Mutating a nanobody against an archaeal HTH arsR-type protein

The target is an HTH arsR-type domain-containing protein from Archaea, possibly a single domain of it.

Target sequence: MNYFICMDYDMLAFVKDGKYRIKVLQYLRDNPRLSSEIASYLAIKPASTSRILRDLKDKGLVNSISENTRTVLYSLSDKGKKILEVLK

Starting nanobody binder, numbered sequentially along the chain: EVQLVESGGGLVQPGGSLRLSCAASGYTSSIAIMGWYRQAPGKGREFVAAITSSGSTLYADSVKGRFTISRDNSKNTVYLQMNSLRAEDTAVYYCAAFIGGSGPRSYWGQGTQVTVSS

Predicted complex (target, then binder):
Amino acid sequence: MNYFICMDYDMLAFVKDGKYRIKVLQYLRDNPRLSSEIASYLAIKPASTSRILRDLKDKGLVNSISENTRTVLYSLSDKGKKILEVLK
Amino acid sequence: EVQLVESGGGLVQPGGSLRLSCAASGYTSSIAIMGWYRQAPGKGREFVAAITSSGSTLYADSVKGRFTISRDNSKNTVYLQMNSLRAEDTAVYYCAAFIGGSGPRSYWGQGTQVTVSS
């Protein structure tokens, strides 16, 4: 109980602290997206997009499949879906 | 230019099975990611499954355990084995190919109709 509440709070703070983190999670709500699609959606450079996605993946909020660094398909993890349900 | 042709759609009863195929042409290398999307009338396109050339897979929650994606890299062909079909699986199924590079491109087939009805 308390452990779960603390983890949700820490994860909510992490997600809210980043300028683009919520936007990426929301964009992945309905469908997986290519890293290039996410970069276009955010209107930022691929390197910045990759950094955001690495941070989200390191927190277990997204999953990915890829053959190379240029063709990466990202999806929302179960944890990512739960965080979005708590966020407004 | 990559061209994708789907086949294997049809009418099937609930609980039944279908196997979809999609052959890619106009590209001689292995395609990095191939997949399946579907669109029911009046709805947006929904992700179904994707597979990399090395065999890593991704499934929509709604199809996990019922659908299996596979591919034959020598033919640039992707397959979707659909078991335990439900009325909610009724849609036009689209094959997709995702190719990276300086300008990543997505390619789509014309679609094949799957209808699950009593």
């Amino acid at each position: 109980m308390n452990y779960f509440i603390c983890m949700d709070y820490d994860m909510l703070a992490f997600v809210k602290d980043g300028k683009y983190r919520i936007k990426v999670l929301q964009y992945l709500r309905d469908n997986p997206r290519l890293s290039s699609e996410i970069a276009s959606y955010l209107a930022i450079k691929p390197a910045s997009t990759s950094r955001i996605l690495r941070d989200l993946k390191d927190k277990g909020l997204v999953n990915s499949i890829s053959e190379n660094t240029r063709t990466v398909l990202y999806s929302l993890s179960d944890k990512g879906k739960k965080i979005l349900e708590v966020l407004k | 230019e990559v061209q994708l042709v789907e086949s294997g759609g049809g009418l099937v009863q609930p609980g039944g099975s279908l196997r979809l195929s999609c052959a890619a042409s106009g590209y001689t290398s292995s395609i990095a990611i191939m997949g399946w999307y579907r669109q029911a009338p009046g709805k947006g396109r929904e992700f179904v499954a994707a597979i990399t050339s090395s065999g890593s897979t991704l499934y929509a929650d709604s199809v996990k355990g019922r659908f299996t994606i596979s591919r034959d890299n020598s033919k640039n062909t992707v397959y979707l084995q659909m078991n335990s079909l439900r009325a909610e699986d009724t849609a036009v199924y689209y094959c997709a190919a995702f190719i990276g590079g300086s300008g990543p491109r997505s390619y789509w087939g014309q679609g094949t109709q799957v209808t699950v009805s009593s």

Every structure and binding outcome here is a computed prediction, and none has been tested by experiment.

Problem: Judge the I33K/I99V/G101S mutant of the starting binder: does predicted binding drop?

Solution: Yes, it drops sharply, and the model cannot place the mutant reliably. Binder I33, in CDR1, originally rests against target T71, while I99 and G101 in CDR3 only graze the target. Putting a charged lysine into a nonpolar contact may be the cost, though the mutations are not tested separately. The starting design remains the running best.

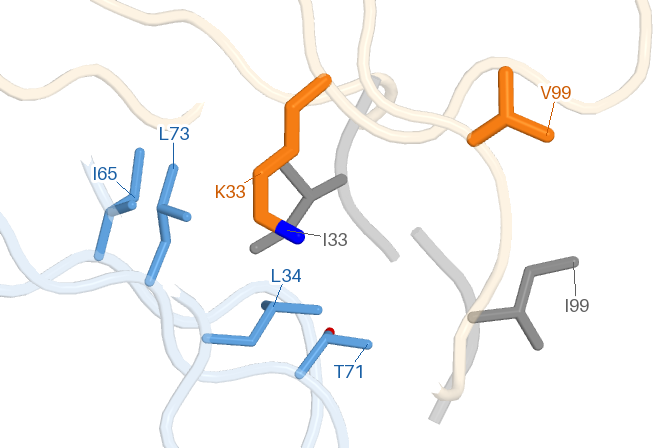
I33K and I99V near target L34, I65, T71 and L73, with old side chains gray, new ones orange and target residues blue. Dashes in these pictures mark polar contacts in a single prediction; some don't hold up in repeat predictions, and the text doesn't count them.

Problem: Does S53I/F98M/G101F strengthen the binder's predicted hold on the target?

Solution: Yes, it strengthens predicted binding. In CDR2, I53 trades serine's side-chain hydrogen bond to target E67 for packing, keeping the backbone bond. In CDR3, M98 retains phenylalanine's contact with target L34 and also reaches L73, plausibly because flexible methionine fits between the leucines. F101 lies against target R70, which glycine hardly reached. The credit cannot be divided, and all three mutations enter the running best.

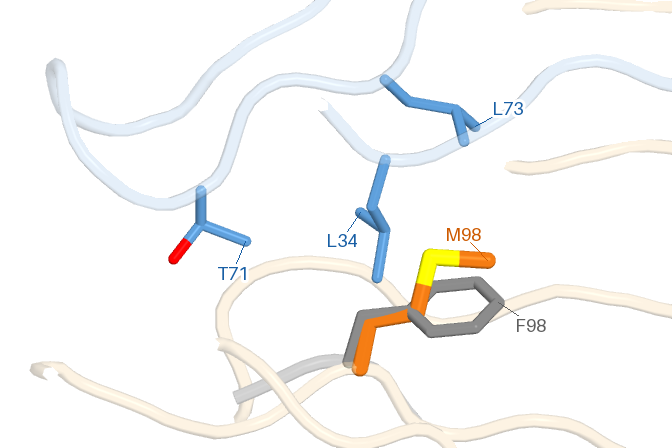
F98M with target L34, T71 and L73.

Problem: What consequence does A32E/G103I have for predicted binding?

Solution: Predicted binding becomes stronger. E32 in CDR1 sits against target T71 as alanine did, and I103 in CDR3 only brushes target S36, as glycine did. The visible changes are nearby: binder F101 swaps packing on target R70 for a backbone hydrogen bond, and binder P104 settles against R70 and T71. Replacing a flexible glycine may help shape the loop, but neither mutation is isolated. Both join the running best.

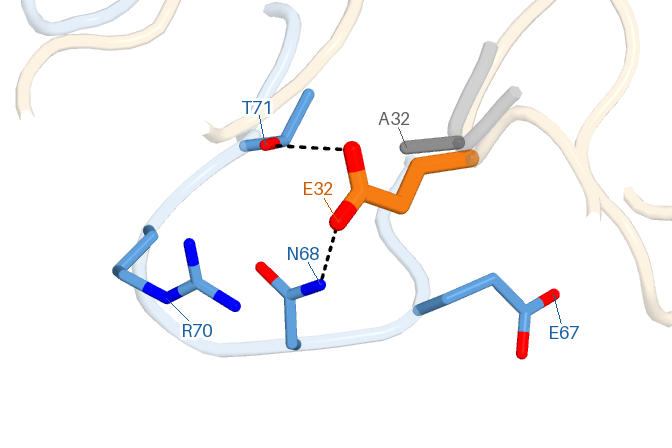
A32E with target E67, N68, R70 and T71.

Problem: Judge the I99G/R105T/S106H mutant, altered only in CDR3: does predicted binding drop?

Solution: No, it holds about steady in the model. Binder positions 99 and 105 remain at the fringe of the interface, while H106 packs against target L34, which serine only skimmed. That gain may be offset elsewhere, since binder M98 leaves target L73, F101 loses its bond to target R70, and P104 stops packing against target S36. The running best is unchanged.

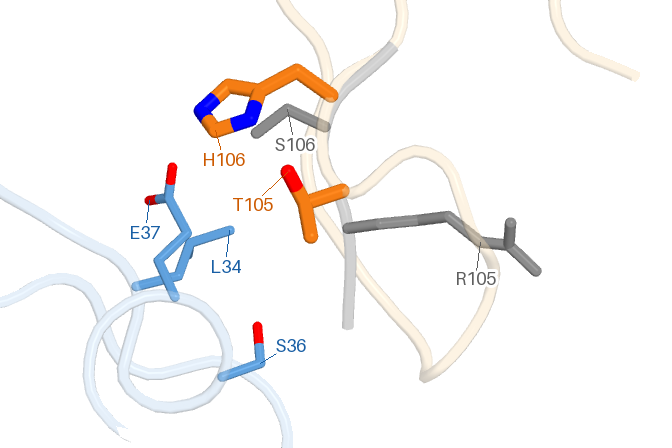
S106H and R105T with target L34, S36 and E37.

Problem: Does I53R/S56N, in CDR2, strengthen the predicted hold on the target?

Solution: No, predicted binding gets weaker. R53 keeps both the backbone bond and the packing that isoleucine made with target E67. N56, however, loses the close fit of serine against I65 on a target strand. That makes S56N the likelier cause, perhaps because a larger polar amide sits poorly on isoleucine. Neither mutation is kept.

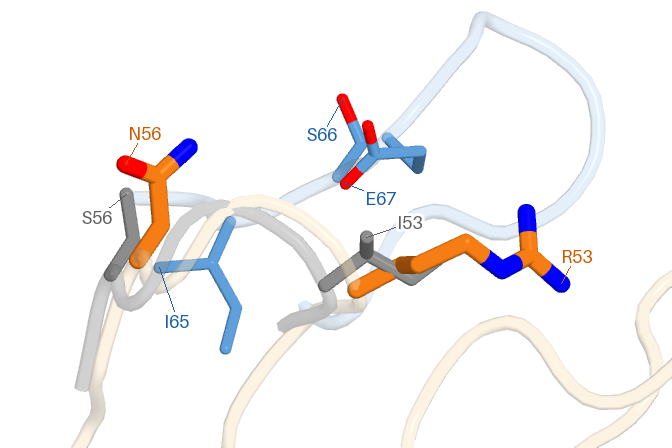
I53R and S56N with target I65, S66 and E67.

Problem: What consequence does F101G/S106H have for predicted binding?

Solution: Predicted binding becomes weaker. H106 packs against target L34 and E37 and hydrogen-bonds to E37, all more than serine managed. But G101 loses the backbone bond to target R70, and binder P104 loses its bond to target S36 and its packing with R70 and T71. Glycine probably loosens this stretch of CDR3. The running best stands.

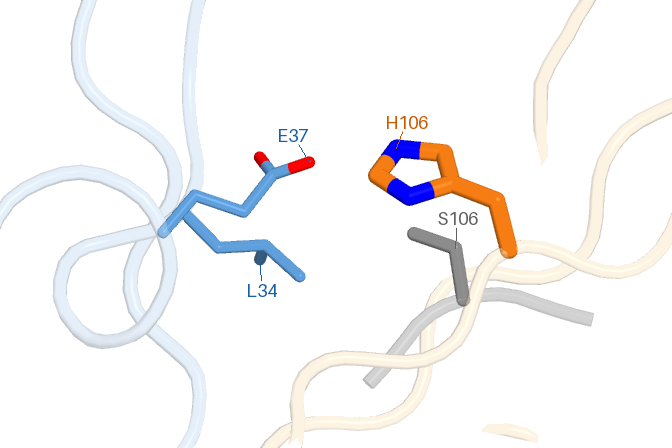
S106H with target L34 and E37.

Problem: Judge the R105T/S106H mutant: does predicted binding drop?

Solution: No, the prediction holds roughly steady. Both new side chains move into firm contact with target L34, and H106 also meets target E37. Meanwhile, backbone hydrogen bonds disappear between binder R45 and target N31, binder F101 and target R70, and binder P104 and target S36, although F101 regains packing. New packing seems to balance lost bonds, and the pair is not adopted.

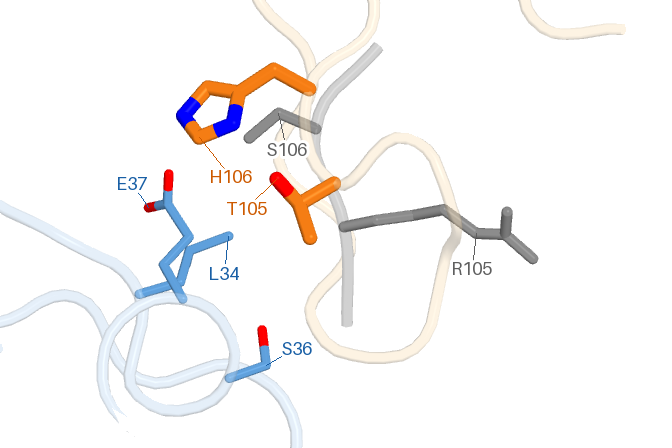
S106H and R105T with target L34, S36 and E37.

Problem: Does I53R/R105T/S106H strengthen the predicted hold on the target?

Solution: No, predicted binding stays roughly where it was. T105 and H106 again lean on target L34. R53 lies along target E67 without isoleucine's backbone bond, and no salt bridge forms despite the opposite charges. Binder G100 gains a backbone bond to target S36, while F101 and P104 lose theirs to the target. Set beside the previous mutant, I53R looks about neutral here. The running best stays.

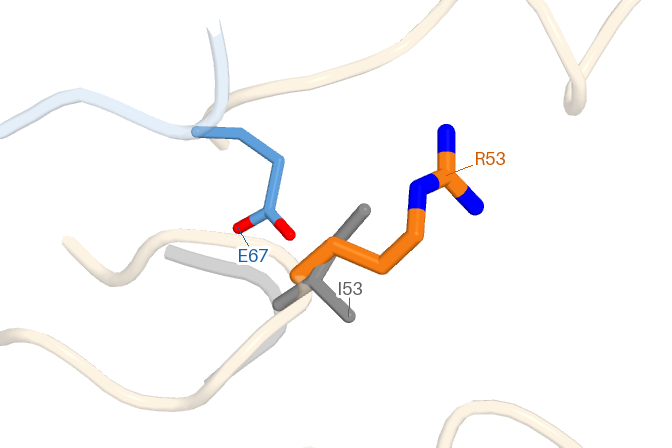
I53R with target E67.

Problem: What consequence does S56Y/T57W/P104Q have for predicted binding?

Solution: Predicted binding becomes much weaker. Y56 gives up serine's packing against target I65, and W57 stays as peripheral as threonine. Q104 keeps proline's packing partners and hydrogen-bonds to target S35 and the backbone of R70, but loses the backbone bond to S36. The contacts hardly explain so large a fall, although bulky rings in CDR2 or the loss of proline's rigidity could contribute. As with S56N, a larger residue at 56 accompanies a decline. Nothing carries forward.

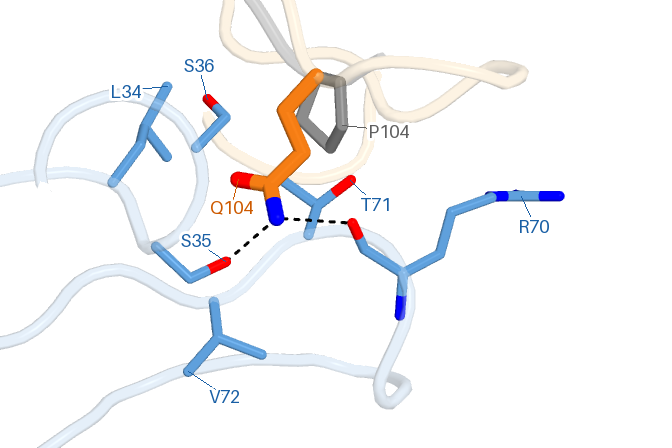
P104Q with target L34, S35, S36, R70, T71 and V72.

Problem: Judge the T52Q/G55Y/T57Q mutant, altered only in CDR2: does predicted binding drop?

Solution: Yes, it drops steeply, and no trustworthy complex emerges. In the running best, T52 nestles against target I65, S66 and E67 and hydrogen-bonds to E67, whereas G55 and T57 make only glancing contact. Glutamine may be too long for position 52, or the loop may need glycine at 55 to turn. The mutant is set aside.

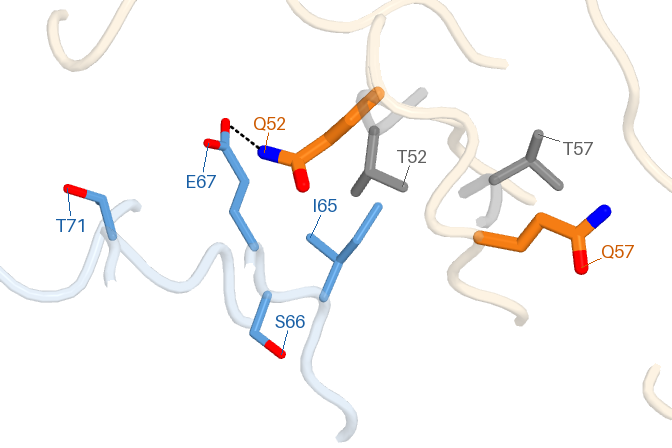
T52Q and T57Q with target I65, S66, E67 and T71.

Problem: Does T52D/P104I/R105K strengthen the predicted hold on the target?

Solution: No, predicted binding stays about the same. D52, close to threonine in size, still packs against target I65 and S66, and bonds to the S66 backbone instead of E67. I104 keeps target T71 and trades S36 and R70 for L34, while K105 has no lasting contact. Binder I33 gains target S66 and L73, but binder I53 leaves E67 and R45 loses its bond to N31. The interface seems to rearrange without net gain, so the running best remains.

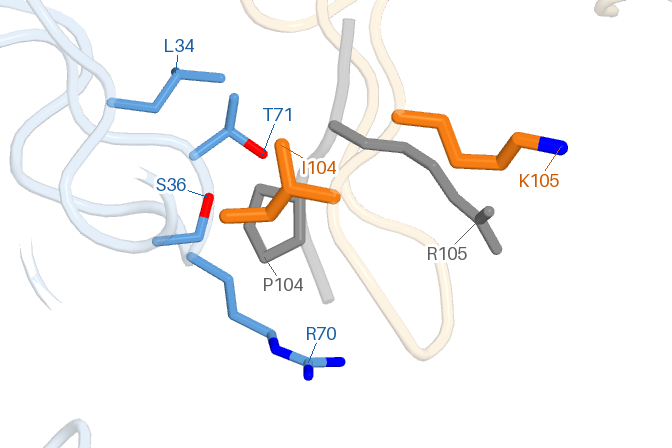
P104I and R105K with target L34, S36, R70 and T71.

Problem: What consequence does G55A/L58F, in CDR2, have for predicted binding?

Solution: Predicted binding becomes far weaker, with no dependable placement on the target. Binder L58 normally fits against target P32, L73 and S75, where a rigid aromatic ring may be too large. G55A also removes the same glycine as G55Y, so either mutation could be responsible. Both are discarded.

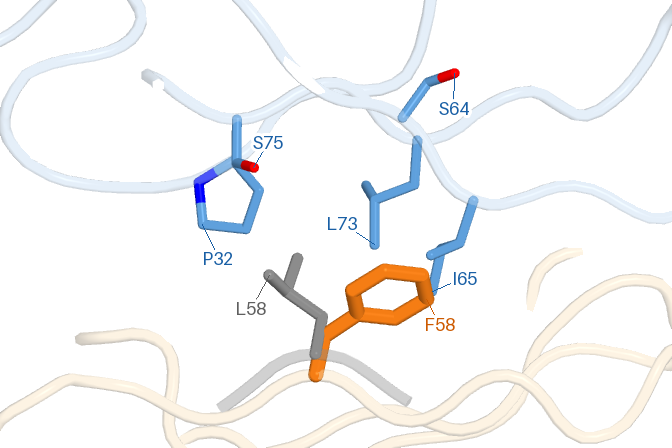
L58F, overlaid on the pose of the running best, with target P32, S64, I65, L73 and S75.

Problem: Judge the I53S/G100Y/S106N mutant: does predicted binding drop?

Solution: No, it holds about level in the model. S53 recovers its side-chain hydrogen bond to target E67, and N106 makes one to target E37, as suits polar groups beside glutamates. Y100 packs against target R70 but gives up glycine's backbone bond to T71. Binder I103 and P104 gain packing, while S56 slips off target I65 and F101 and P104 lose contacts with R70. The exchanges appear to cancel, leaving the running best in place.

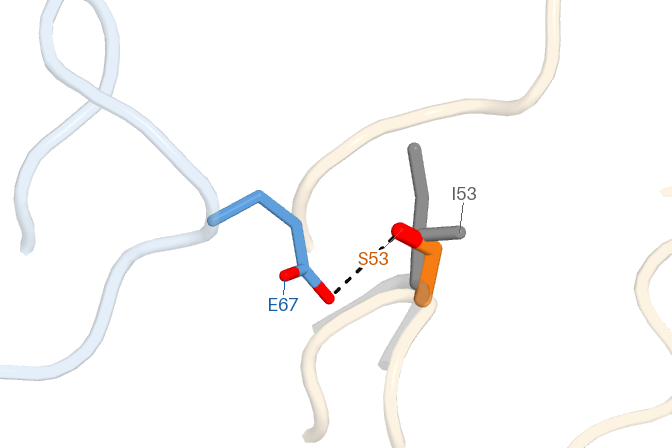
I53S with target E67.

Problem: Does I53L/L58F strengthen the predicted hold on the target?

Solution: No, predicted binding gets much weaker, and again the binder finds no convincing position. Binder position 53, beside target E67, has accommodated serine, isoleucine and arginine, so leucine is an unlikely culprit. L58F now features in both this collapse and the one with G55A, suggesting that the site formed by target P32, L73 and S75 has little room for phenylalanine. The running best is retained.

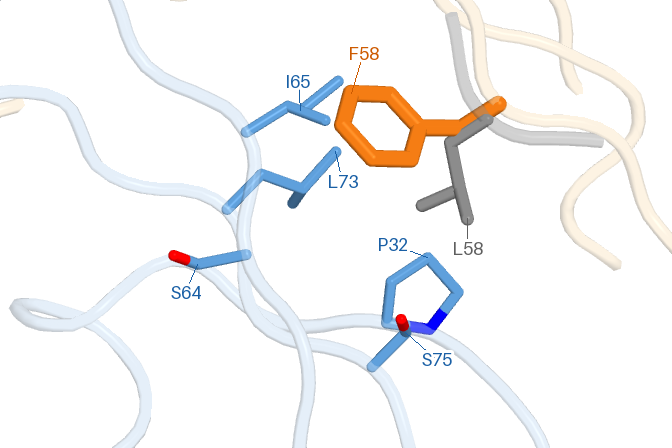
L58F, overlaid on the pose of the running best, with target P32, S64, I65, L73 and S75.

Problem: What consequence does I53R/I99G/S106H have for predicted binding?

Solution: Predicted binding becomes stronger. R53 preserves isoleucine's contacts with target E67, G99 stays marginal, and H106 adds packing against target L34. Binder S102 gains a backbone bond to target R70, though P104 packs less against S36. Each mutation has already appeared without a gain, so the combination seems to matter. Unlike the level mutants containing R105T, this one keeps the bond from F101 to R70. It becomes the running best.

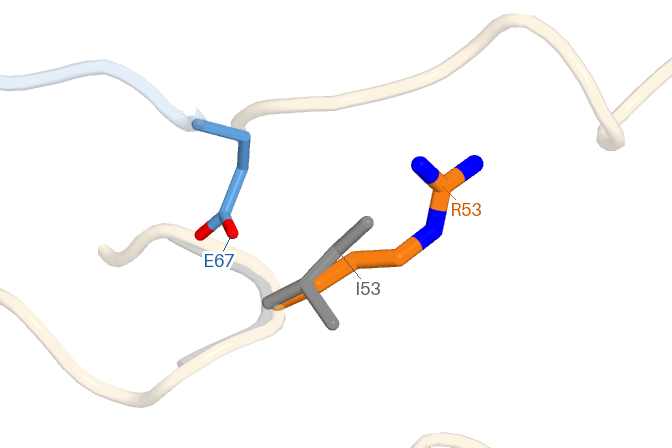
I53R with target E67.

Problem: Judge the M98L/F101G/S102Y mutant, altered only in CDR3: does predicted binding drop?

Solution: Yes, it drops in the model. L98 meets target L34 and L73 just as methionine does, but G101 and Y102 both lose their backbone bonds to target R70. This echoes the earlier F101G mutant and suggests that these side chains influence how the backbone faces the target. The mutations are not kept.

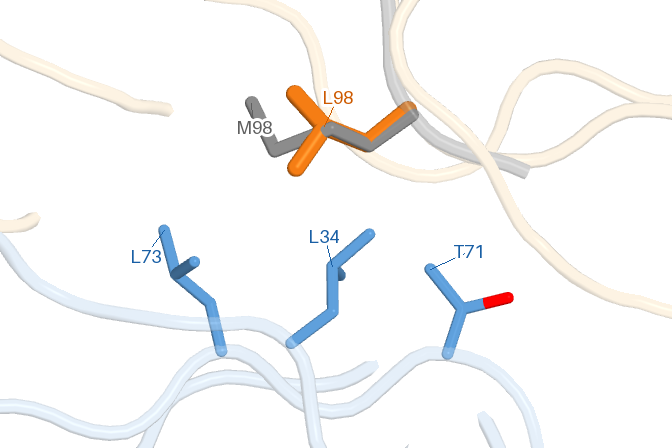
M98L with target L34, T71 and L73.

The best design overall carries A32E/S53R/F98M/I99G/G101F/G103I/S106H. It is predicted to bind far better than the start, with a confidently modelled interface.

Final sequence: EVQLVESGGGLVQPGGSLRLSCAASGYTSSIEIMGWYRQAPGKGREFVAAITRSGSTLYADSVKGRFTISRDNSKNTVYLQMNSLRAEDTAVYYCAAMGGFSIPRHYWGQGTQVTVSS

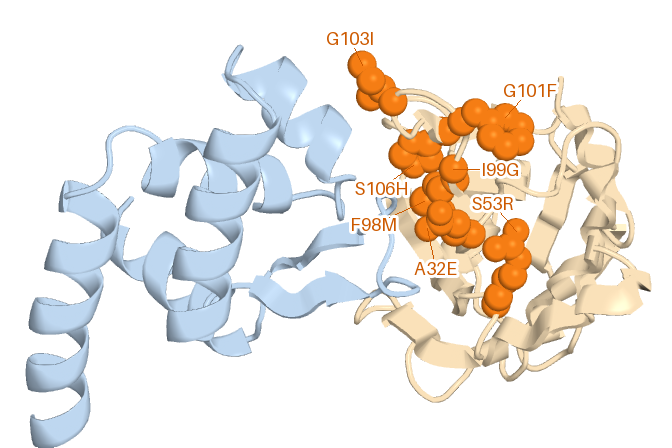
The whole final complex, with the target pale blue, the binder pale orange and side chains that differ from the start as orange spheres.

For this target, the predictions favor nonpolar packing bordered by hydrogen bonds. Binder L58 covers target P32, L73 and S75, M98 meets L34 and L73, H106 adds contact with L34, and I33 rests on I65 and T71. In CDR2, they favor compact side chains at 52 and 56 against target I65, with T52 and S54 hydrogen-bonding to E67. Position 53 tolerates varied chemistry.

They also favor a CDR3 that presents the backbones of F101 and S102 to target R70 and that of P104 to S36, with binder E32 bonding to T71 nearby. In the framework, R45 and F47 bond to target N31, and D61 forms a salt bridge with K81 despite lying near D78.

The predictions argue against phenylalanine at binder position 58, glycine at 101 and larger residues at 56. Lysine at 33, glutamine at 52 and replacement of G55 also look risky, though each is seen only alongside other mutations.